The starting design is a 120-residue nanobody set against a DUF3077 domain-containing protein from Pseudomonas.

Target: MTDIAFLPEEAKQRWRDLTHAMAIMGLGHLARLYGQLEGYIMALLDFGRVTAPQGKQLLKAAADLFAQCRSEYLKHKQKPRRHIAGAVGERIEQSQRRSQRVC

Starting nanobody: QVQLVESGGGLVQPGGSLRLSCAASGFTISKHFMSWVRQAPGEGFEWVSSISSAGAKFDGDSAKGRFTTSRDDAKNTLYLQMSNLQPEDTGVYYCATLIISSIYSPQISWGQGTQVTVSS

Folding the sequences together gives this model.
């Protein structure tokens, strides 16, 4: 489990925004959003905002999330039950907060 | 304690309008990507629209030209203004955000939802 605490605050927000968008906006947006995330990580590397090992770690995590989201969206697109936020399997109970897996 | 509470749903005639609210507590809404999703009876979830932490707005195909997402940072509240509603828009509407930031296990929190019914 990789923490993004080493990122500058603005980069943390960008990471959260893009990973959330990848997980919720559907298959039609996934490749574009992944490209934006990948490009942002490359810029962090180019300008020395992260170390080479950190950048490699971020690129792998982004690629893994892309593959995970793509797999979940394709599975639900081929089955008539869930096709967007349903990459996440369950609703959160009102009286008890539960984590729901995205994609 | 993170909570999201949707409200403002109801029964409306085709062509009508509704404004949904999502009151957030336990976190600062302007620091998160916020989304509206919906679930029609017997269907899966469908993304409706989103607003980024920076305020950039994104609309799904069903929302384009008819729905507008906004937020009021002072009230920590997300809004969905819906217009020209059609029977196909019937469903439970949820606001959603990513609260736990793990690059291997991102998790989305949803509220209880608010029912929107578009019928004659």
């Amino acid at each position: 489990m990789t923490d993004i605490a080493f990122l500058p605050e603005e980069a943390k927000q960008r990471w959260r925004d893009l990973t959330h968008a990848m997980a919720i906006m559907g298959l039609g947006h996934l490749a574009r959003l992944y490209g934006q995330l990948e490009g942002y990580i490359m810029a962090l590397l180019d300008f020395g905002r992260v170390t080479a090992p950190q950048g490699k770690q971020l690129l792998k995590a982004a690629a893994d999330l892309f593959a995970q989201c793509r797999s979940e969206y394709l599975k639900h697109k081929q089955k008539p039950r869930r096709h967007i936020a349903g990459a996440v399997g369950e609703r959160i109970e009102q009286s008890q907060r539960r984590s729901q897996r995205v994609c | 304690q993170v909570q999201l509470v949707e409200s403002g749903g109801g029964l409306v005639q085709p062509g009508g309008s509704l404004r949904l609210s999502c009151a957030a507590s336990g976190f600062t809404i302007s620091k998160h990507f916020m989304s509206w999703v919906r679930q029609a009876p017997g269907e899966g979830f469908e993304w409706v629209s989103s607003i980024s932490s920076a305020g950039a707005k994104f609309d799904g195909d069903s929302a384009k030209g008819r729905f507008t997402t906004s937020r009021d940072d002072a009230k920590n509240t997300l809004y969905l203004q819906m217009s020209n509603l059609q029977p196909e828009d019937t469903g439970v509407y949820y606001c959603a955000t990513l609260i736990i930031s793990s690059i291997y296990s991102p998790q989305i929190s949803w509220g209880q939802g608010t029912q929107v019914t578009v019928s004659s």

All structures and binding effects here are computed, not measured. Numbering runs sequentially along each chain, not by an antibody scheme.

The nanobody lies across a target helix bearing Asp17, His20, Ile24 and Met25, which it meets with Phe33 and Ser35 of CDR1, Ser53 and Phe58 of CDR2, Leu98 of CDR3, and framework residues Val37 and Trp47. Further along CDR3, Ile103 and Tyr104 reach the target's N-terminus and Ala61, while Pro106 and Ile108 form backbone hydrogen bonds with its C-terminal tail. Each round mutates the reference, the best design so far, which is initially this one.

Round 1 is S35Q. The binder's Ser35 hydrogen-bonds to target His20 and rests against Ile24. Against the reference, S35Q is predicted to make a far poorer binder. No reliable pose emerges, perhaps because the longer glutamine cannot fit so close to the helix.

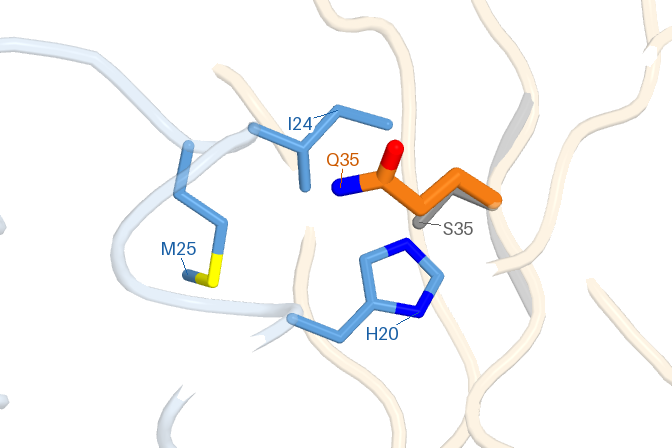
S35Q laid onto the reference pose near His20, Ile24 and Met25, with the old side chain gray, the new one orange and target residues blue. Dashes in these pictures mark polar contacts in a single prediction; the text follows the consensus of the predictions, so the two can differ.

Round 2 is S101T, at a CDR3 serine that grazes target Ile4 and Arg16. The short version: likely no change in binding. Threonine makes no lasting contact, so its extra methyl group seems to have little to gain or disturb.

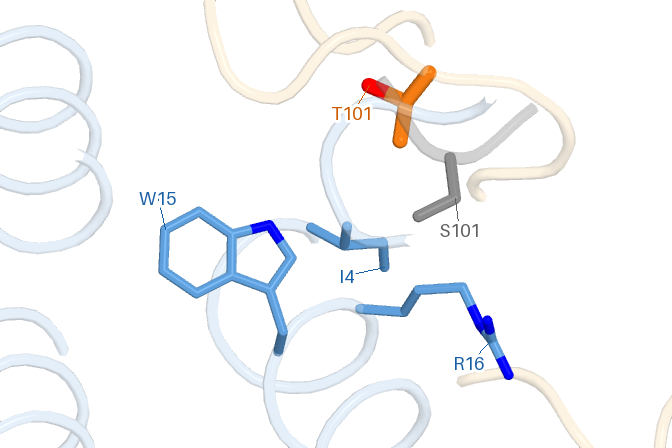
S101T with target Ile4, Trp15 and Arg16.

Round 3 is F33I. Phe33 lies against target Asp17, His20 and Ala21, with a backbone hydrogen bond to His20. The expectation is that F33I leaves binding about unchanged. In a shifted pose, Ile33 still touches Asp17 and His20, and its backbone now bonds to Asp17. CDR3 trades some packing on target Thr2 for hydrogen bonds to Asp3. The aromatic ring appears dispensable.

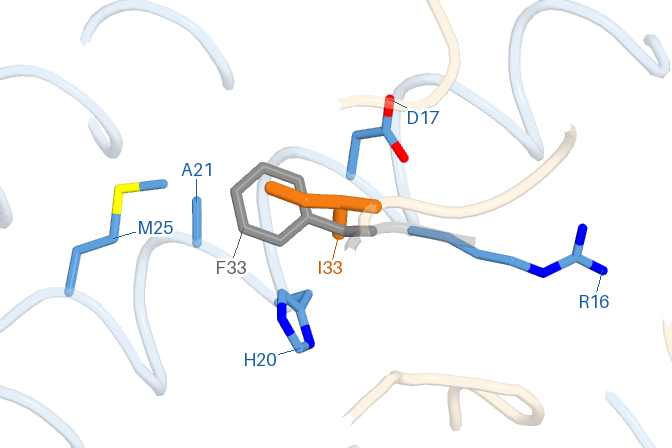
F33I with target Asp17, His20 and Ala21.

Round 4 is S53D. Ser53 hydrogen-bonds to target Asp17 through both backbone and side chain. The predicted effect on binding, judged against the reference, is neutral. The pose moves, Asp53 bonds to target Gln13, and binder Glu43 gains a salt bridge to target Arg82. These gains may offset placing a negative charge beside Asp17.

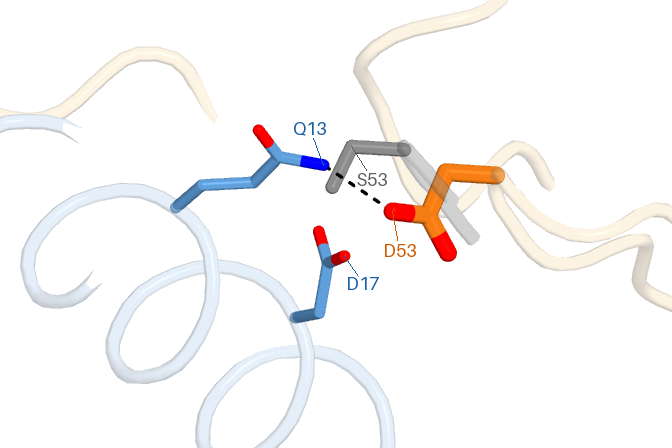
S53D with target Gln13 and Asp17.

Round 5 is S53T+S101R, replacing the serine that holds target Asp17 and the one that brushes Ile4 and Arg16. In the model, this variant performs worse than the reference. It finds no dependable pose. A branched threonine could crowd Asp17, or the arginine could be repelled by Arg16, but the two effects cannot be separated.

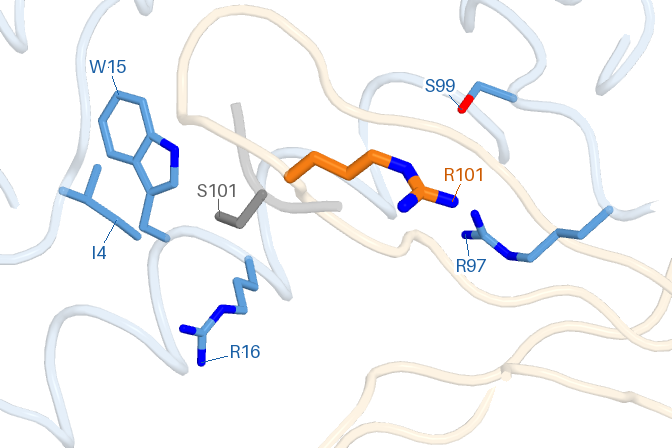
S101R laid onto the reference pose, with target Ile4, Trp15 and Arg16.

Round 6 is L98R+Y104H. Leu98 leans on target His20, while Tyr104 touches Met1, Thr2 and Ala61 and hydrogen-bonds to Thr2. With both mutations, the complex is expected to form about as readily. In an adjusted pose, Arg98 spans Arg16, Thr19 and His20 and bonds to Thr19, while His104 keeps only Thr2. Gains on the helix may balance losses at the N-terminus.

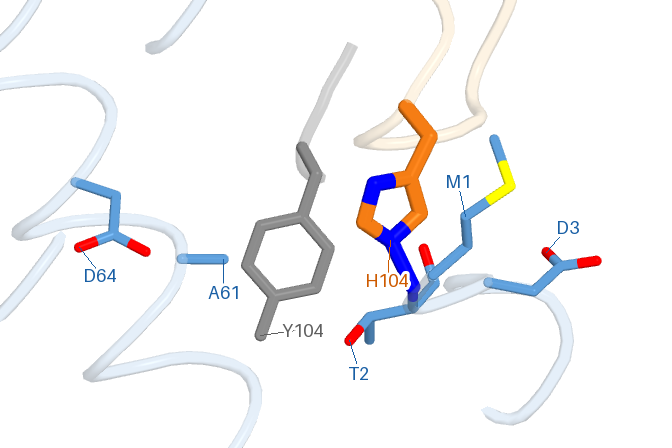
Y104H with target Met1, Thr2 and Ala61.

Round 7 is S35F+Y104S, changing the serine on target His20 and Ile24 and the tyrosine on Met1, Thr2 and Ala61. The pair is predicted to leave a far poorer binder than the reference. The model cannot place it with confidence. Crowding at position 35 would agree with round 1, though losing the tyrosine ring may also contribute.

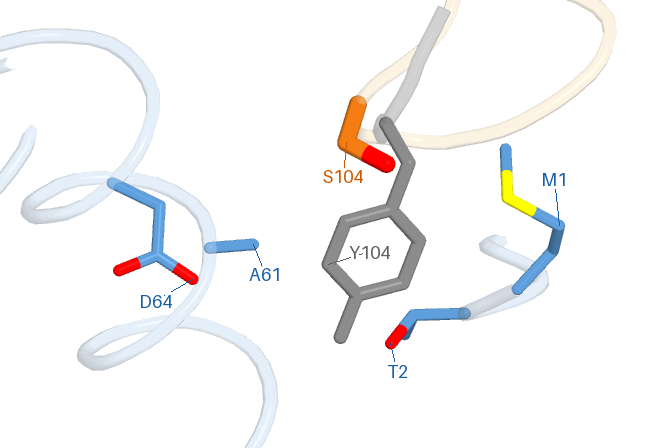
Y104S with target Met1, Thr2 and Ala61.

Round 8 is S102Y, at a CDR3 serine in faint contact with target Met1. In short: likely better binding. Tyr102 itself only skims Thr2 and Asp3, which hardly explains the gain. It may reseat the binder, since Ser101 now hydrogen-bonds to target Trp15, Leu98 reaches Arg16 and the Phe33 backbone bonds to Asp17, although Tyr104 and Pro106 lose some packing. This variant becomes the reference.

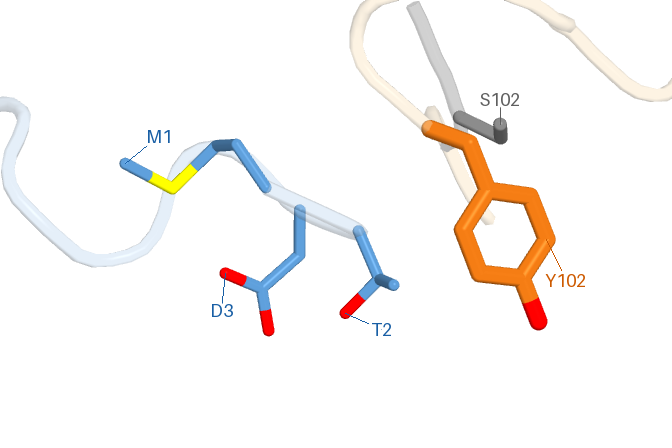
S102Y with target Met1, Thr2 and Asp3.

Round 9 is F33P+I100G. Phe33 now covers target Asp17, His20, Ala21 and Met25 and has its backbone bond to Asp17, while Ile100 in CDR3 has no stable contact. The prediction is that the pair strengthens binding. Pro33 sits on Arg16, Asp17 and His20, and Gly100 just reaches Arg16. Binder Ser101 exchanges its bond to Trp15 for a backbone pairing with target Ile4, and the Ser53 backbone bonds to Asp17. Smaller residues may let the loops settle closer, but neither mutation can be credited alone. Both carry forward into the new reference.

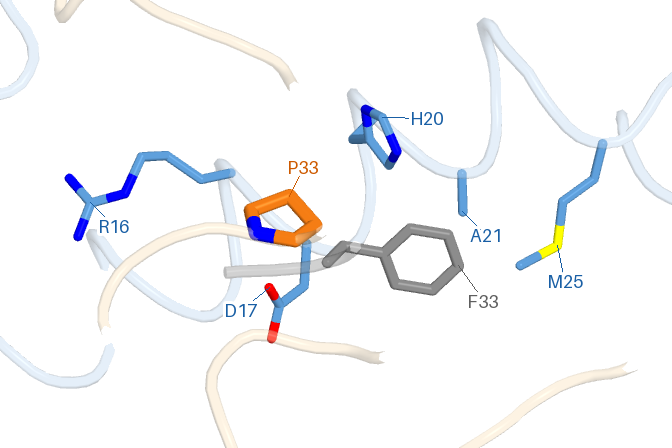
F33P with target Arg16, Asp17 and His20.

Round 10 is I103P. Ile103 pairs its backbone with target Thr2 and nestles among Thr2, Ile4, Trp15, Leu58 and Ala61. The computed effect on binding is a reduction. The pose shifts, Pro103 holds no steady contact, and Ser101 loses its pairing with Ile4. Proline is rigid and lacks a backbone NH, which probably suits a stretch lying alongside the target's backbone poorly.

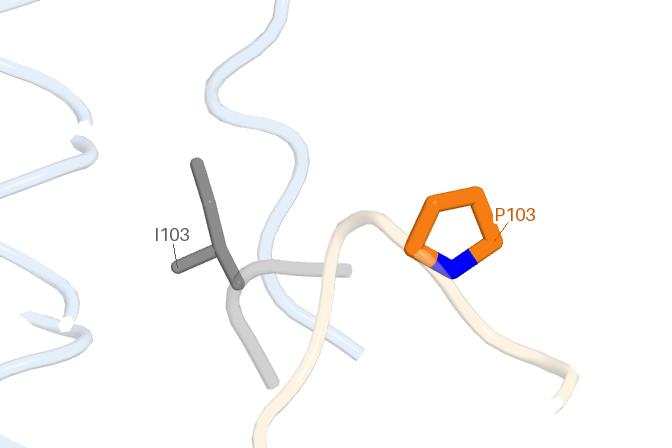
I103P, with the old binder laid onto the new pose and no target residue near enough to draw.

Round 11 is I103G, removing that same side chain from the patch around target Ile4 and Trp15. This variant is modelled to perform on par with the reference. Gly103 only grazes Asp3 and Trp15, and the Ser101 pairing is again lost, but in the shifted pose Tyr104 moves onto Ile4 and Trp15. A flexible glycine may let its neighbor cover the patch where proline does not.

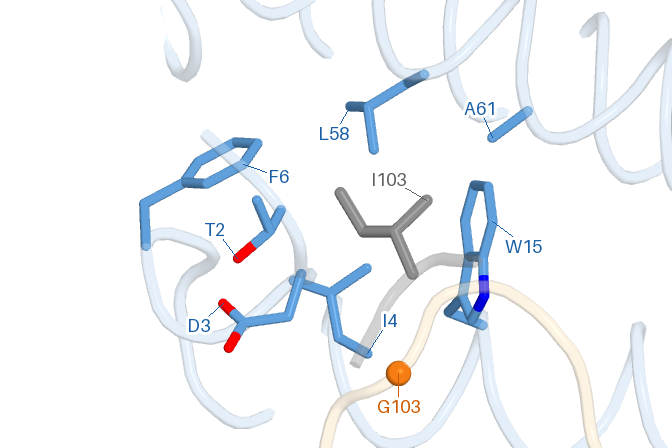
I103G with target Thr2, Asp3, Ile4 and Trp15.

Round 12 is S52K, at a CDR2 serine lightly touching target Asp17. With this mutation, the complex is predicted to form less readily. Lys52 lies against Asp17 without making a salt bridge, and as the pose moves, binder Phe58 leaves Met25 and Ile108 leaves His20. Repulsion from nearby target Arg14 is a plausible cause.

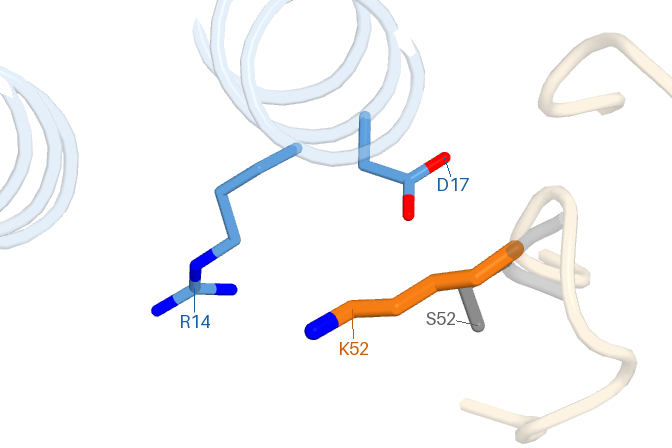
S52K with target Arg14 and Asp17.

Round 13 is S52E, at the same serine on the edge of Asp17. Against the reference, S52E is predicted to give a better binder. Glu52 forms a salt bridge with target Arg14. That apparently outweighs the like charge of Asp17 and some lost packing by binder Ser35, Phe58 and Ile103. Taken with the lysine result, this suggests that Arg14 sets the charge preference here. Glu52 joins the reference.

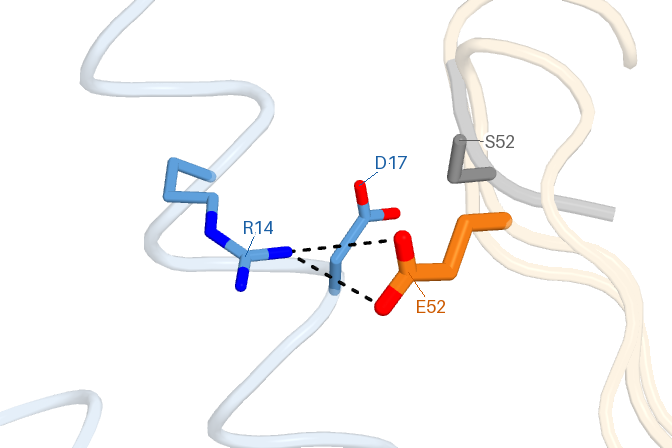
S52E with target Arg14 and Asp17.

Round 14 is H32Y+I108Y. His32 in CDR1 rests on target Arg16, and Ile108 on His20 and Val102. The short version: likely much worse binding. Tyr32 keeps Arg16, and Tyr108 touches His20, Ala23 and Val88, but the pose shifts, taking binder Leu98 off Arg16 and Pro106 off Leu65. Either larger ring could be pushing CDR3 out of place.

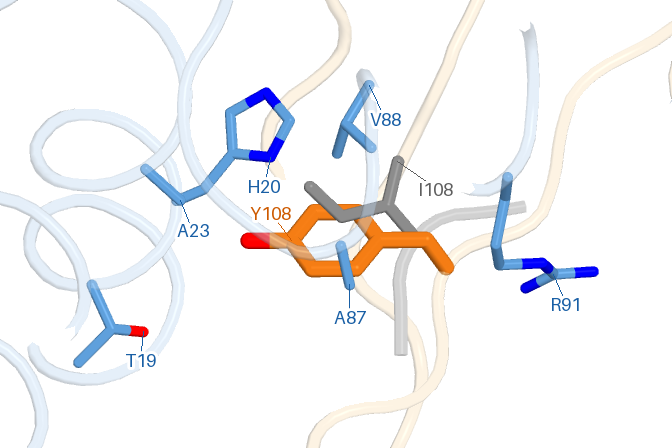
I108Y, with the old binder laid onto the new pose, near target His20, Ala23 and Val88.

Round 15 is S53N, at the serine doubly hydrogen-bonded to target Asp17. The expectation is that S53N weakens binding sharply. The nanobody adopts a different pose in which Asn53 has no lasting contact. Size alone is an incomplete explanation, since aspartate was tolerated in round 4. That variant found compensating contacts, though, and the site may be less forgiving with Pro33 and Glu52 now also against Asp17.

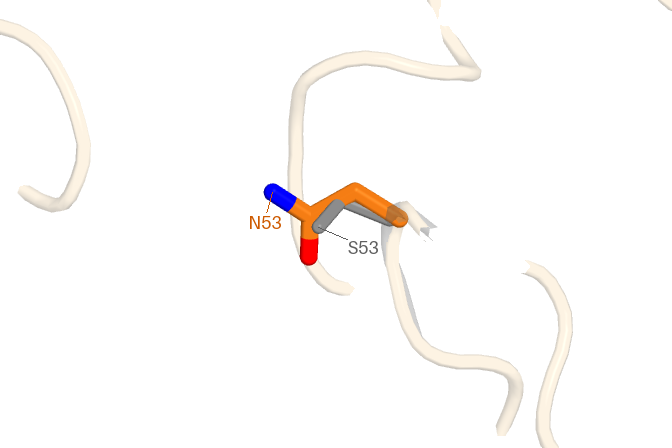
S53N, with the old binder laid onto the new pose and no target residue within drawing range.

Round 16 is Y102S+Q107F. Tyr102 now rests on target Met1, and Gln107 in CDR3 skims Glu90. Judged against the reference, the predicted effect is a reduction in binding. Ser102 only brushes Met1 and Thr2, and Phe107 does little more at Gln100 and Val102. The new ring finds no real seat and the old one is gone, so either change could be responsible.

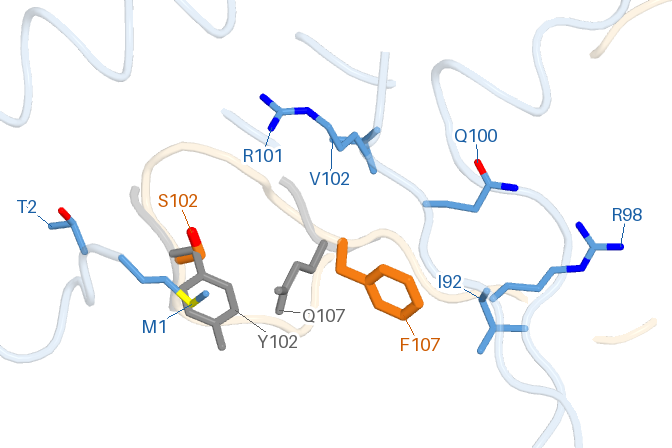
Y102S+Q107F with target Met1, Thr2, Gln100 and Val102.

Round 17 is S101T+Y102S. Ser101 hydrogen-bonds to target Asp3 and pairs its backbone with Ile4, while Tyr102 lies on Met1. In the model, the variant performs on par with the reference. Thr101 keeps the backbone pairing and packs against Asp3, and Ser102 grazes Thr2 and Asp3. With a shift in pose, binder Val2 reaches target Arg97 and Ile103 regains Leu58. Tyr102 therefore seems replaceable in this setting, which casts some suspicion on Phe107 in round 16.

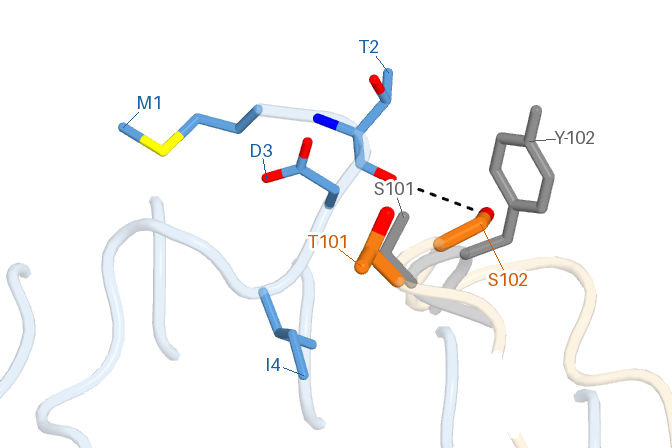
S101T+Y102S with target Met1, Thr2, Asp3 and Ile4.

Round 18 is S53N+L98Y. Ser53 holds target Asp17, and Leu98 lies across Arg16, Thr19 and His20. With these mutations, the complex is expected to form far less readily. No trustworthy pose results. S53N was already very costly alone, so this says little about tyrosine at position 98.

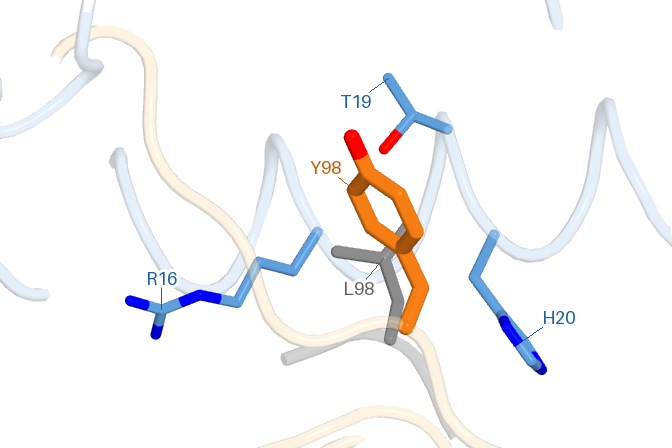
L98Y laid onto the reference pose, with target Arg16, Thr19 and His20.

The best design overall is the reference from round 13, carrying F33P+S52E+I100G+S102Y. It is predicted to bind far better than the start, with a confidently modelled interface.

Final nanobody: QVQLVESGGGLVQPGGSLRLSCAASGFTISKHPMSWVRQAPGEGFEWVSSIESAGAKFDGDSAKGRFTTSRDDAKNTLYLQMSNLQPEDTGVYYCATLIGSYIYSPQISWGQGTQVTVSS

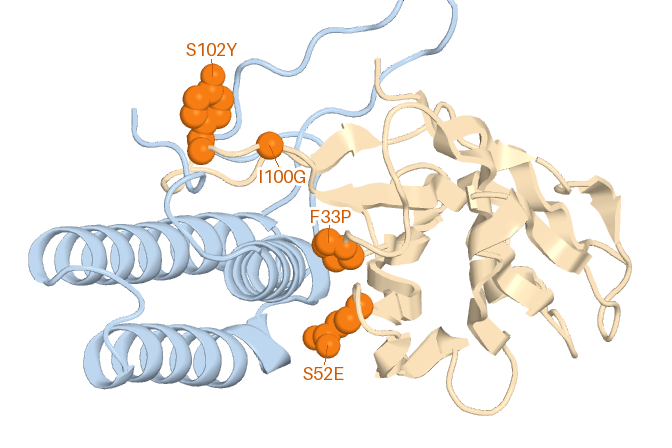
The whole final complex, with the target pale blue, the binder pale orange and side chains that differ from the start as orange spheres.

The predictions favor a binder that fits closely along the target helix from Arg14 to Met25. That means a small hydrogen-bonding serine at binder position 35 for His20, another at 53 for Asp17, and an acidic side chain at 52 for Arg14. Position 33 needs no aromatic ring, and proline does well there when accompanied by Gly100. Binder Leu98 covers Arg16, Thr19 and His20, while Val37 and Trp47 supply nonpolar packing around Ile24 and Met25.

In CDR3, the predictions favor backbone pairing from positions 101 and 103 to target Ile4 and Thr2, with serine or threonine at 101 and a hydrophobic side chain, from 103 or its neighbor, over Ile4 and Trp15. Tyrosine at 102 helps when introduced but later appears replaceable. Binder Ile108 and Trp110 hold the target's tail at Val102.

The changes to avoid, on these predictions, are larger residues at 35, lysine at 52, asparagine at 53 and proline at 103. Tyrosines at 32 and 108 together are also disfavored, as are the combinations S53T+S101R and Y102S+Q107F, though the blame within each pair remains unresolved.